# Shaping a minibinder against a Kaistella DUF4251 protein

The surface our binder covers, on a DUF4251 domain-containing protein from Kaistella, is a stretch of beta strands and neighboring loops. It mixes aromatic rings, valines and methionine with small hydroxyl groups and charged side chains. Against it we place a helical minibinder of 70 residues.

Target sequence: MKTLFIQFLLLFLTSCATAQKTEDLRVVHEFSFSRENLFKEVQKKAAKNPVIKDLKITLPTPAGEEQFTLVEYNVGEKRVPGFYTFRGTSEDGQKILTLTIKQKSMSGMMRYNGQNFYIEKVKSAKNKYRLYLPKPLQNQENDHVK

Starting binder: SELEKREADLRKIIRVILAENVELSDTSEPLYEIIFSDMKDYAKAIGISDEAMEKIFKEEFREFMARQAQ

Folding the sequences together gives this model.
């Protein structure tokens, strides 16, 4: 099964998505989040710690708002100012979050109940983010690049 | 050289980020695009050109996917 999955992935990667109406994103939440405040907290903690091990944030999930405890996993020889990566779990241990926090943006991925949710900024809106499911992959094994 | 060291650091973080998300057996186009965009920003921050970053990322992603097929 992994071989078939990899083949699907490779085909998907070589196709430029031609949008279909049935491939619309499924937005689970739109929410306000102060990336600026979090970034300042991260910078302050980074100044005091070679690795941030206890960053707590609250985010909406498909099961409601939950707190995550995050650990930095930056693996370069030194931390790059303005680029911070974290991984952690919700309090109940059922949700895994990875989060990248940058000077002007934030993005993330959340795994819950065997599904991958994504966090990205809503274009043209300050401090507005969405938690969403990706487009379905069932469409094409023979995608056409346009 | 300093450039070779920076490129090695880029390869290392790409591998780690991909590995941290490998539990996602349902890798999708948003996953690729999000990670690519993040690595482009990282590469710029450490002085790696967009051309070099794109080449390195595609190489590391291809190798990662090949290892997943085993």
């Amino acid at each position: 099964m992994k071989t078939l999955f990899i083949q699907f992935l490779l085909l998907f990667l070589t196709s430029c998505a031609t949008a279909q109406k049935t491939e619309d994103l499924r937005v689970v939440h739109e929410f306000s989040f102060s990336r600026e405040n979090l970034f300042k907290e991260v910078q302050k903690k980074a100044a005091k710690n070679p690795v941030i091990k206890d960053l707590k944030i609250t985010l909406p999930t498909p099961a409601g708002e939950e707190q995550f405890t995050l650990v930095e996993y930056n693996v370069g020889e030194k931390r790059v100012p303005g680029f911070y990566t974290f991984r952690g779990t919700s309090e109940d241990g059922q949700k895994i979050l990875t989060l990248t926090i940058k000077q002007k943006s934030m993005s993330g991925m959340m795994r819950y109940n065997g599904q991958n949710f994504y966090i990205e900024k809503v274009k043209s809106a300050k401090n507005k983010y969405r938690l969403y499911l990706p487009k379905p992959l069932q469409n094409q094994e023979n995608d056409h690049v346009k | 050289s300093e450039l070779e060291k920076r490129e090695a650091d880029l390869r290392k973080i790409i591998r780690v980020i991909l590995a941290e998300n490998v539990e996602l057996s349902d890798t999708s186009e948003p996953l690729y695009e999000i990670i690519f965009s993040d690595m482009k920003d990282y590469a710029k921050a450490i002085g790696i050109s967009d051309e070099a970053m794109e080449k390195i990322f595609k190489e590391e992603f291809r190798e990662f996917m090949a290892r997943q097929a085993q």

Every structure and binding outcome here comes from computation, and none from measurement. Each variant is built on the best design so far and compared with it, and its mutations carry forward only if it ranks higher.

## D9->K + F61->L

Binder D9, in helix 1, sits near another negative charge, target E77, while binder F61 in helix 3 has no steady target contact. Does D9->K + F61->L give the target a stronger partner?

No, the prediction is a weaker one, with no reliable pose. Reversing the charge looks sensible, but we cannot tell whether the lysine fits poorly or losing the phenylalanine unsettles the binder's fold.

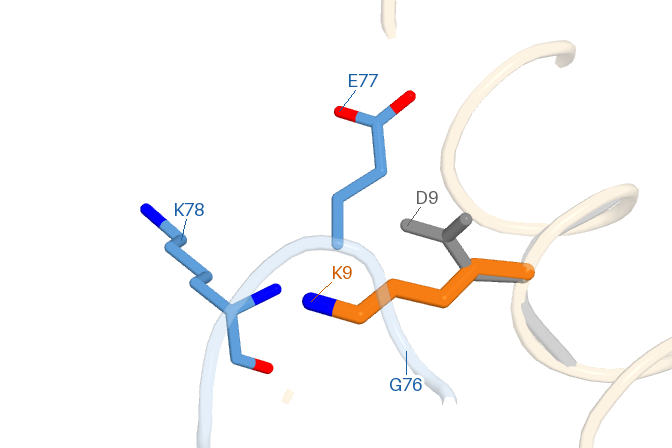
D9->K is laid onto the earlier pose beside target G76, E77 and K78, with the old side chain gray, the new one orange and the target's residues blue. In every panel, a dashed line is a polar contact in that particular model; some don't hold up in repeat predictions, and the text doesn't count them.

## K12->L + E29->W

Binder K12 in helix 1 only grazes target V75, and binder E29 in helix 2 makes no lasting contact. Should we count K12->L + E29->W as a gain in binding?

No, it is predicted to lose binding, and its placement becomes uncertain. Trading charges for greasy side chains may be costly where they have little to bury against.

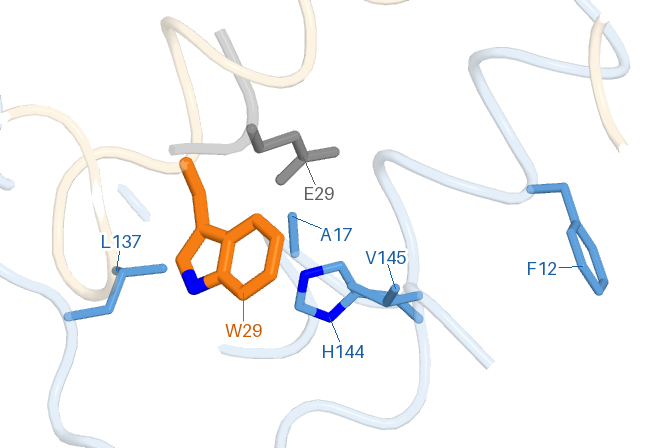
E29->W is shown with target F12, A17, L137, H144 and V145.

## L24->F + E29->D

Binder L24, at the end of helix 1, rests against target R111, while binder E29 has no steady partner. Does the binder do better with L24->F + E29->D?

No, it is computed to bind worse. With no trustworthy pose, we cannot separate the effect of the bulkier ring from that of aspartate, which generally suits a helix less well than glutamate.

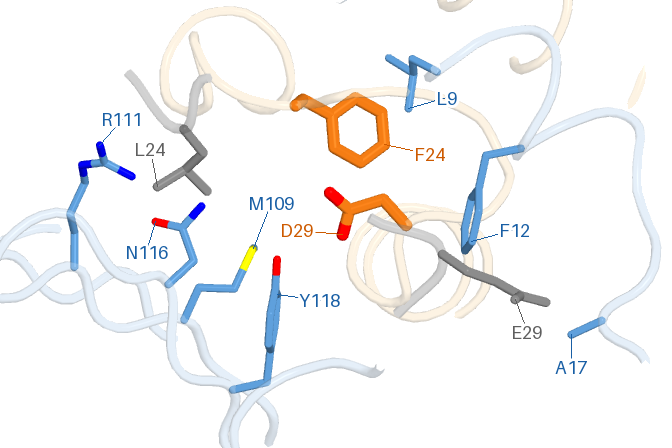
L24->F + E29->D is laid onto the earlier pose, with target residues including M109, R111, N116 and Y118.

## I34->H

Binder I34 in helix 2 lies against the ring of target Y118. Is I34->H likely to gain or lose affinity?

Likely neither; predicted affinity holds. The pose moves, the histidine meets target S107 and M109, and binder D38 and M39 come away from target F83. The new packing may roughly pay for the old.

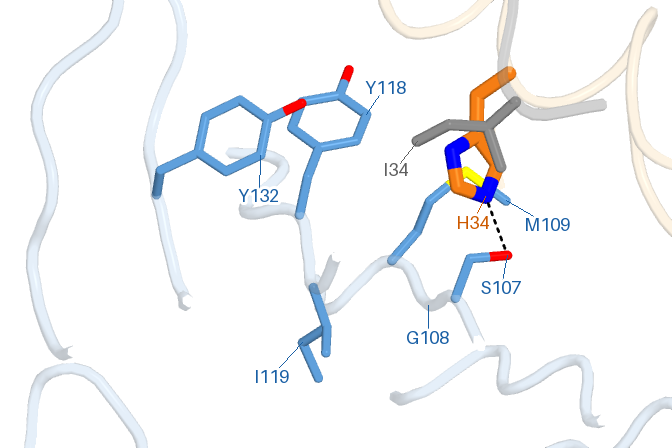
I34->H is shown among target residues including S107, M109 and Y118.

## N21->F + E23->Q

In helix 1, binder N21 hydrogen-bonds to target T98 and touches M109, while binder E23 just brushes target R111. What should we expect from N21->F + E23->Q?

Binding is expected to suffer, and no dependable pose emerges. Phenylalanine cannot replace the asparagine's hydrogen bond and needs more room, a plausible cause, although the glutamine may contribute.

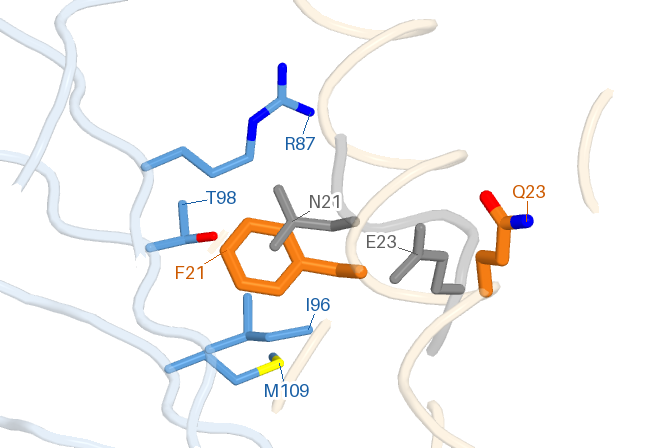
N21->F + E23->Q is shown with target R87, I96, T98 and M109.

## M65->R

Binder M65, in helix 3, has no consistent contact with the target. Is the interaction reinforced by M65->R?

No, it is predicted to stay much as it is. Arginine finds no steady partner either, and a shift in pose that separates binder V16 from target V75 appears to cost little.

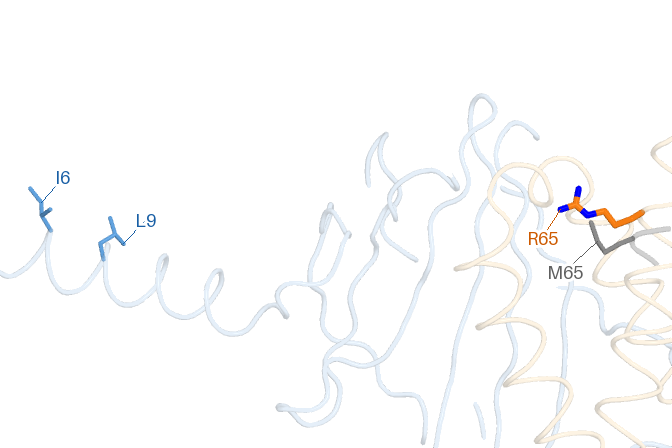
M65->R is shown with target I6 and L9.

## E29->L

Return to binder E29, which holds on to nothing in the target. Does E29->L alone make a stronger partner?

No, the modelled partner is an equivalent one. The leucine touches target C16, and binder E23 gains a salt bridge to target R111, so added contacts do not automatically improve a design.

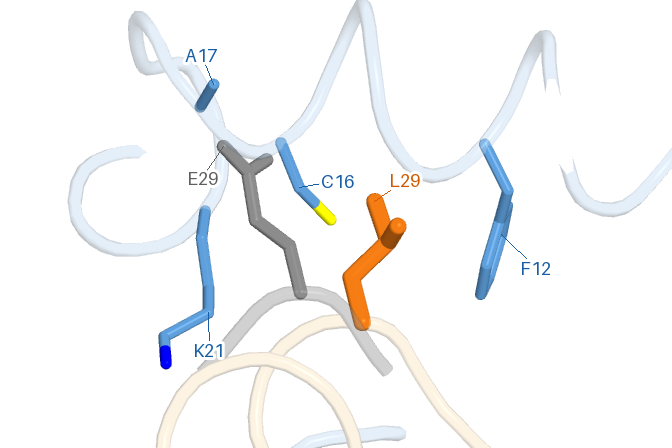
E29->L is shown with target F12, C16, A17 and K21.

## Y32->F + A69->G

Neither binder Y32 in helix 2 nor A69 in helix 3 steadily touches the target. Does Y32->F + A69->G gain binding?

No, the computed effect is neutral. Neither replacement engages the target, which probably explains the indifference, though the pose shifts and binder V16 leaves target V75.

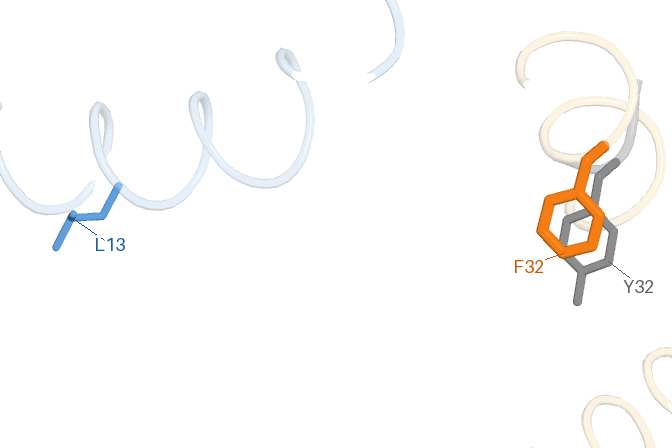
Y32->F is shown with target L13.

## D9->L + I35->F

Binder D9 faces the like charge of target E77, and binder I35 in helix 2 leans on target M109. Is binding better with D9->L + I35->F?

No, it is predicted to be worse, and the binder cannot be placed with confidence. The ring may crowd the methionine, or position 9 may prefer its aspartate; neither change is tested alone.

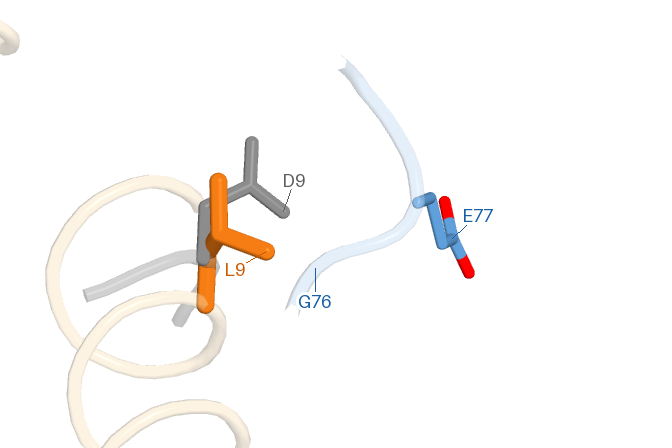
D9->L is shown beside target G76 and E77.

## A45->L

Binder A45, late in helix 2, scarcely reaches target V80. Will A45->L gain or lose affinity?

It is predicted to gain, by a large margin, and this variant replaces the start as the best design so far. Leucine packs against target V80, and the pose adjusts so that binder I13 and I17 meet target F83. The longer hydrophobic side chain probably fills space that a methyl group leaves open, helping seat both helices.

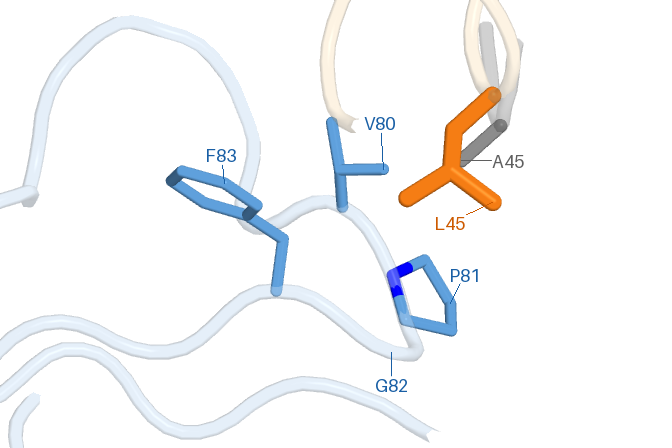
A45->L is shown with target V80, P81, G82 and F83.

## I13->A + M65->F

Binder I13 in helix 1 now presses on target N74 and F83, while binder M65 has no steady contact. What outcome do we expect for I13->A + M65->F?

Predicted binding improves, and both mutations carry forward. Binder A13 and Y42 settle against target V75, binder I17 leaves target F83, and binder F65 finds no lasting partner. A smaller residue at 13 may let the target's loop fit more snugly, but the pair shares the credit.

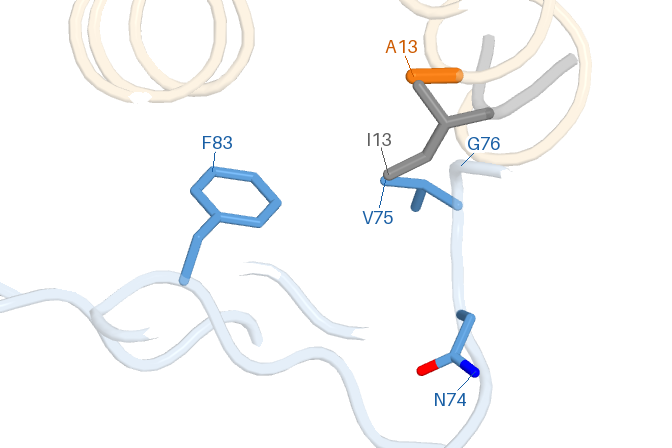
I13->A is shown with target N74, V75, G76 and F83.

## L24->F

Binder L24 now lies across target I96, L97, T98, M109, M110 and R111. Does L24->F by itself reinforce the interaction?

No, the modelled strength is about the same. The ring gives up target I96 and L97 and reaches N116, and backbone hydrogen bonds link binder F24 to target Y118 and binder E23 to target R111. This looks like an even exchange.

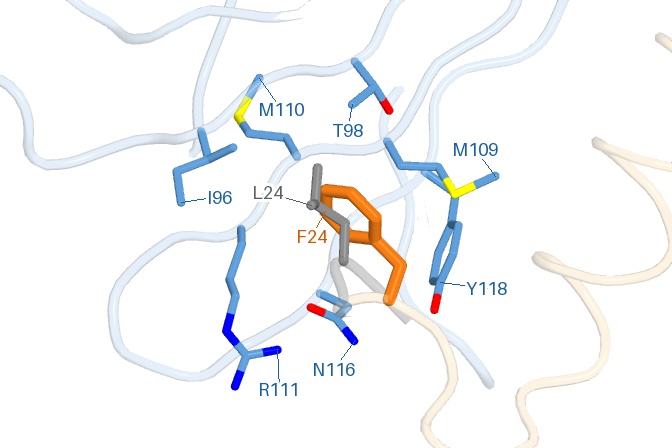
L24->F is shown among target residues including I96, M109, R111, N116 and Y118.

## K12->N

In the best design so far, binder K12 rests on target G76. Does K12->N offer the target a stronger partner?

No, an equivalent one is predicted. The pose moves and asparagine hydrogen-bonds to the backbone of target V75. Such a bond may merely replace one that water would supply.

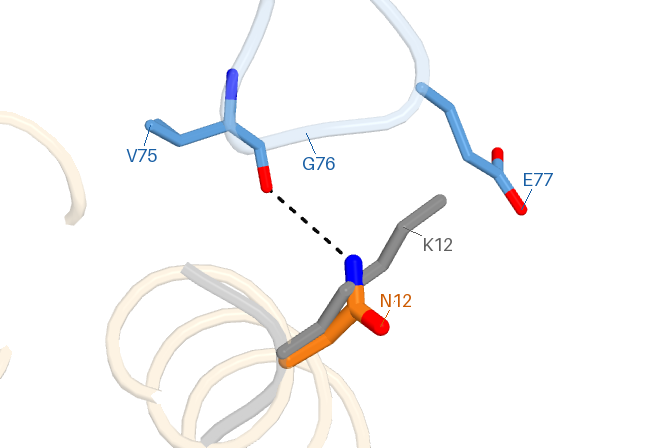
K12->N is shown with target V75, G76 and E77.

## L24->F + E33->K

Binder L24 covers the strands around target T98 and M109, and binder E33 in helix 2 sits near the like-charged target E120. Should L24->F + E33->K be considered a gain?

No, computed binding is neutral. Binder F24 makes backbone hydrogen bonds with target N116 and Y118, but binder S28 loses its bond to that tyrosine. The lysine forms no salt bridge with target E120, and the repulsion it removes may be minor.

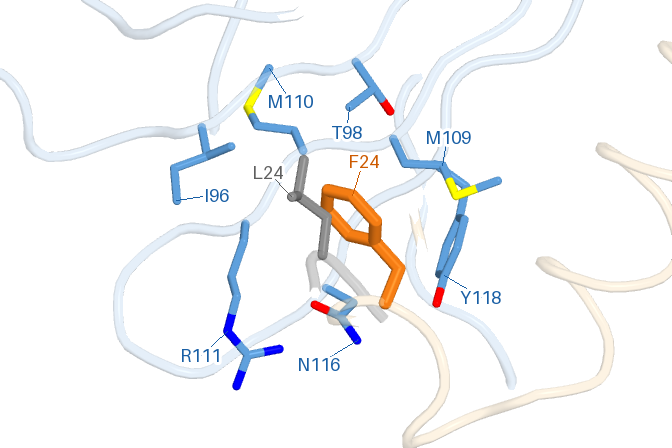
L24->F is shown with the old binder laid onto the new pose, near target M109, R111, N116 and Y118.

## I17->M

Binder I17, in helix 1, contacts target V75. Does the design bind better with I17->M?

No, about the same in the prediction. Methionine keeps that contact and extends to target T85, but losses elsewhere, including the bond from binder S28 to target Y118, may cancel the benefit.

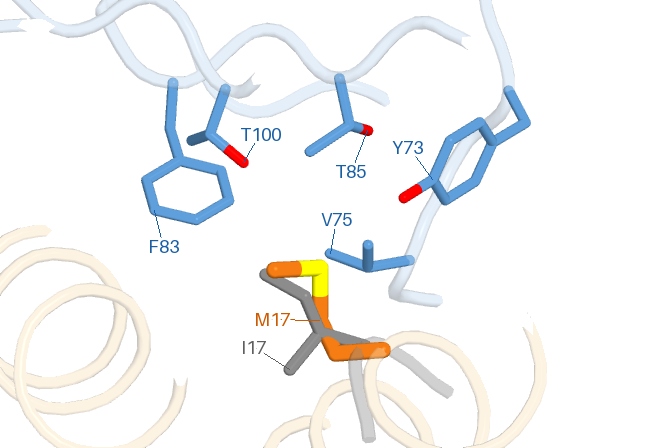
I17->M is shown with target Y73, V75, F83, T85 and T100.

## D26->T + D38->Y

Binder D26, in a loop, skims target R111, N116, Y118 and Q140. Binder D38 in helix 2 touches target F83, hydrogen-bonds to T100 and S107, and forms a salt bridge with K102. Does D26->T + D38->Y gain or lose affinity?

It is expected to lose affinity. Tyrosine keeps the packing and bonds to target S107, but the K102 salt bridge and T100 hydrogen bond disappear, while threonine makes only glancing contact. Losing the well-matched carboxylate at 38 is the likelier cause, though it is not isolated.

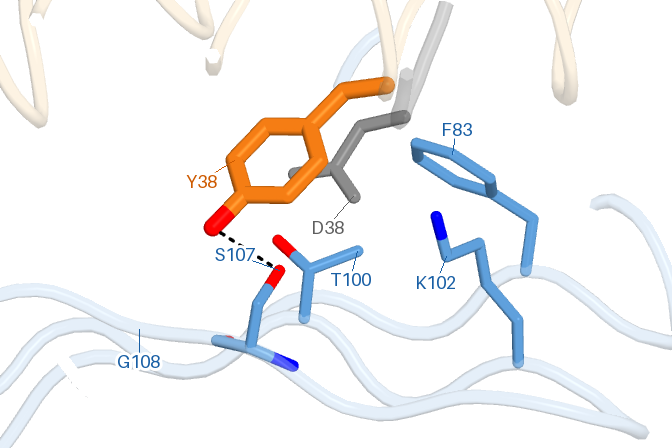
D38->Y is shown with target F83, T100, K102, S107 and G108.

## L24->F + F65->M

Binder L24 still spans the strands bearing target T98 and M109, and binder F65 has no steady partner. What do we expect of L24->F + F65->M?

Modelled binding improves, making this the best design so far. In a shifted pose, the ring lies on target M109, M110, R111 and N116. Binder E23 engages target R111 and binder T27 bonds to target N116, though some contacts go, including binder I46 with target V80.

Since L24->F alone is neutral, restoring methionine seems to matter here, perhaps through packing within the binder. Its target contacts offer no explanation.

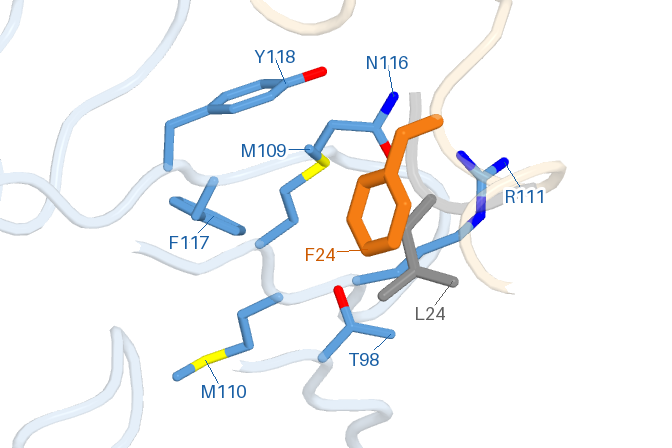
L24->F is shown among target residues including M109, M110, R111 and N116.

## F24->L + I46->F

Binder F24 sits on the patch around target R111 and N116, while binder I46 in helix 2 hardly reaches target V80. Is the interaction reinforced by F24->L + I46->F?

No, it is predicted to be undermined. Binder F46 does reach target V80, but the leucine slides back toward target I96, and binder T27 loses its hydrogen bonds to target N116 and Y118. The ring at 24 may help position that binder loop, although bulk at 46 could also be responsible.

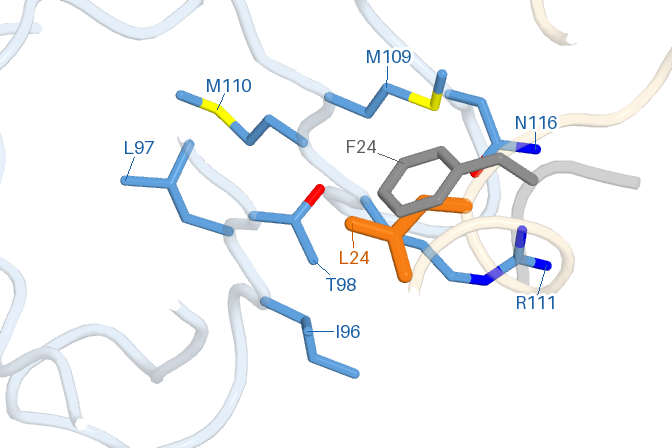
F24->L is shown among target residues including I96, L97, T98 and M109.

## N21->K + I46->K

Binder N21 still hydrogen-bonds to target T98 beside M109, and binder I46 grazes target V80. Does N21->K + I46->K give the target a stronger partner?

No, the computed partner is weaker. Binder K21 bonds to target T100 instead, binder E20 loses its backbone bond with target R87, and binder K46 remains marginal. Partly burying a charge at 21 may be costly. Both variants that replace this asparagine fare worse, although each carries a second mutation.

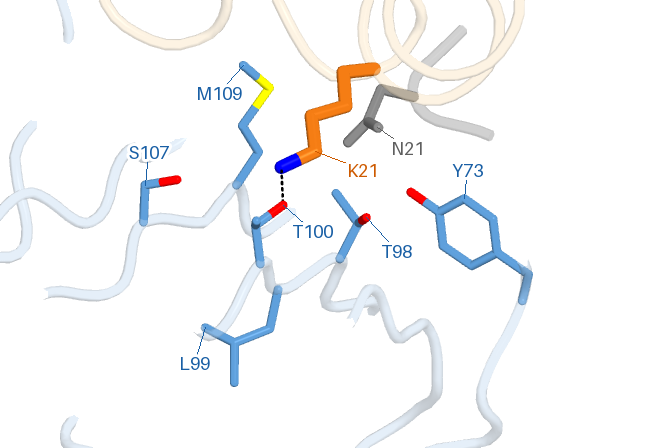
N21->K is shown among target residues including T98, T100 and M109.

## The design and its target

The best design overall carries I13->A + L24->F + A45->L, with methionine back at 65. It ranks far above the start, and its interface is predicted with confidence.

Final binder: SELEKREADLRKAIRVILAENVEFSDTSEPLYEIIFSDMKDYAKLIGISDEAMEKIFKEEFREFMARQAQ

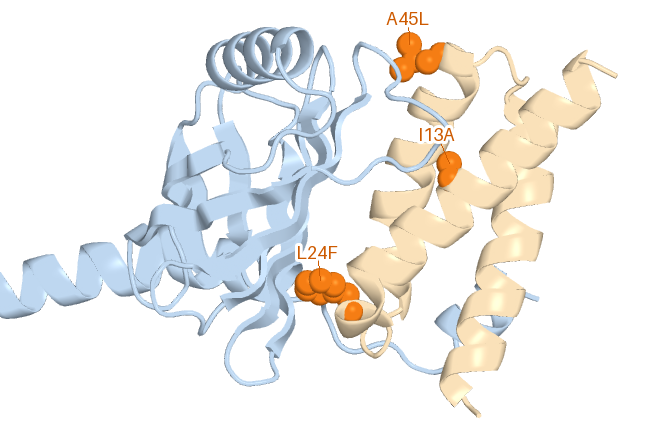
The whole final complex has the target in pale blue and the binder in pale orange, with side chains that differ from the start as orange spheres.

So what does this target want? Around target V75, V80 and F83, the predictions favor hydrophobic side chains of fitting size. Leucine at binder 45 has the clearest support, as the only mutation that helps on its own. Alanine at 13, tested only in a pair, joins binder V16, I17 and Y42 against target V75.

Across the strands, the favored design keeps binder L31, I34 and I35 on target M109, with short polar residues alongside: asparagine at 21 for target T98, and aspartate at 38 for target T100, S107 and K102, whose charge binder D41 also meets. Phenylalanine at 24, against target R111 and N116, is favored only in context, together with binder A13, L45 and M65.

The predictions argue against bulky or positive replacements at binder 21 and against trading the acid at 38 for a ring, and they caution against rings at 35 and 46, though all of this rests on paired mutations. They show no reward for the changes that remove like charges at binder 9 and 33, or for a greasy side chain at 29.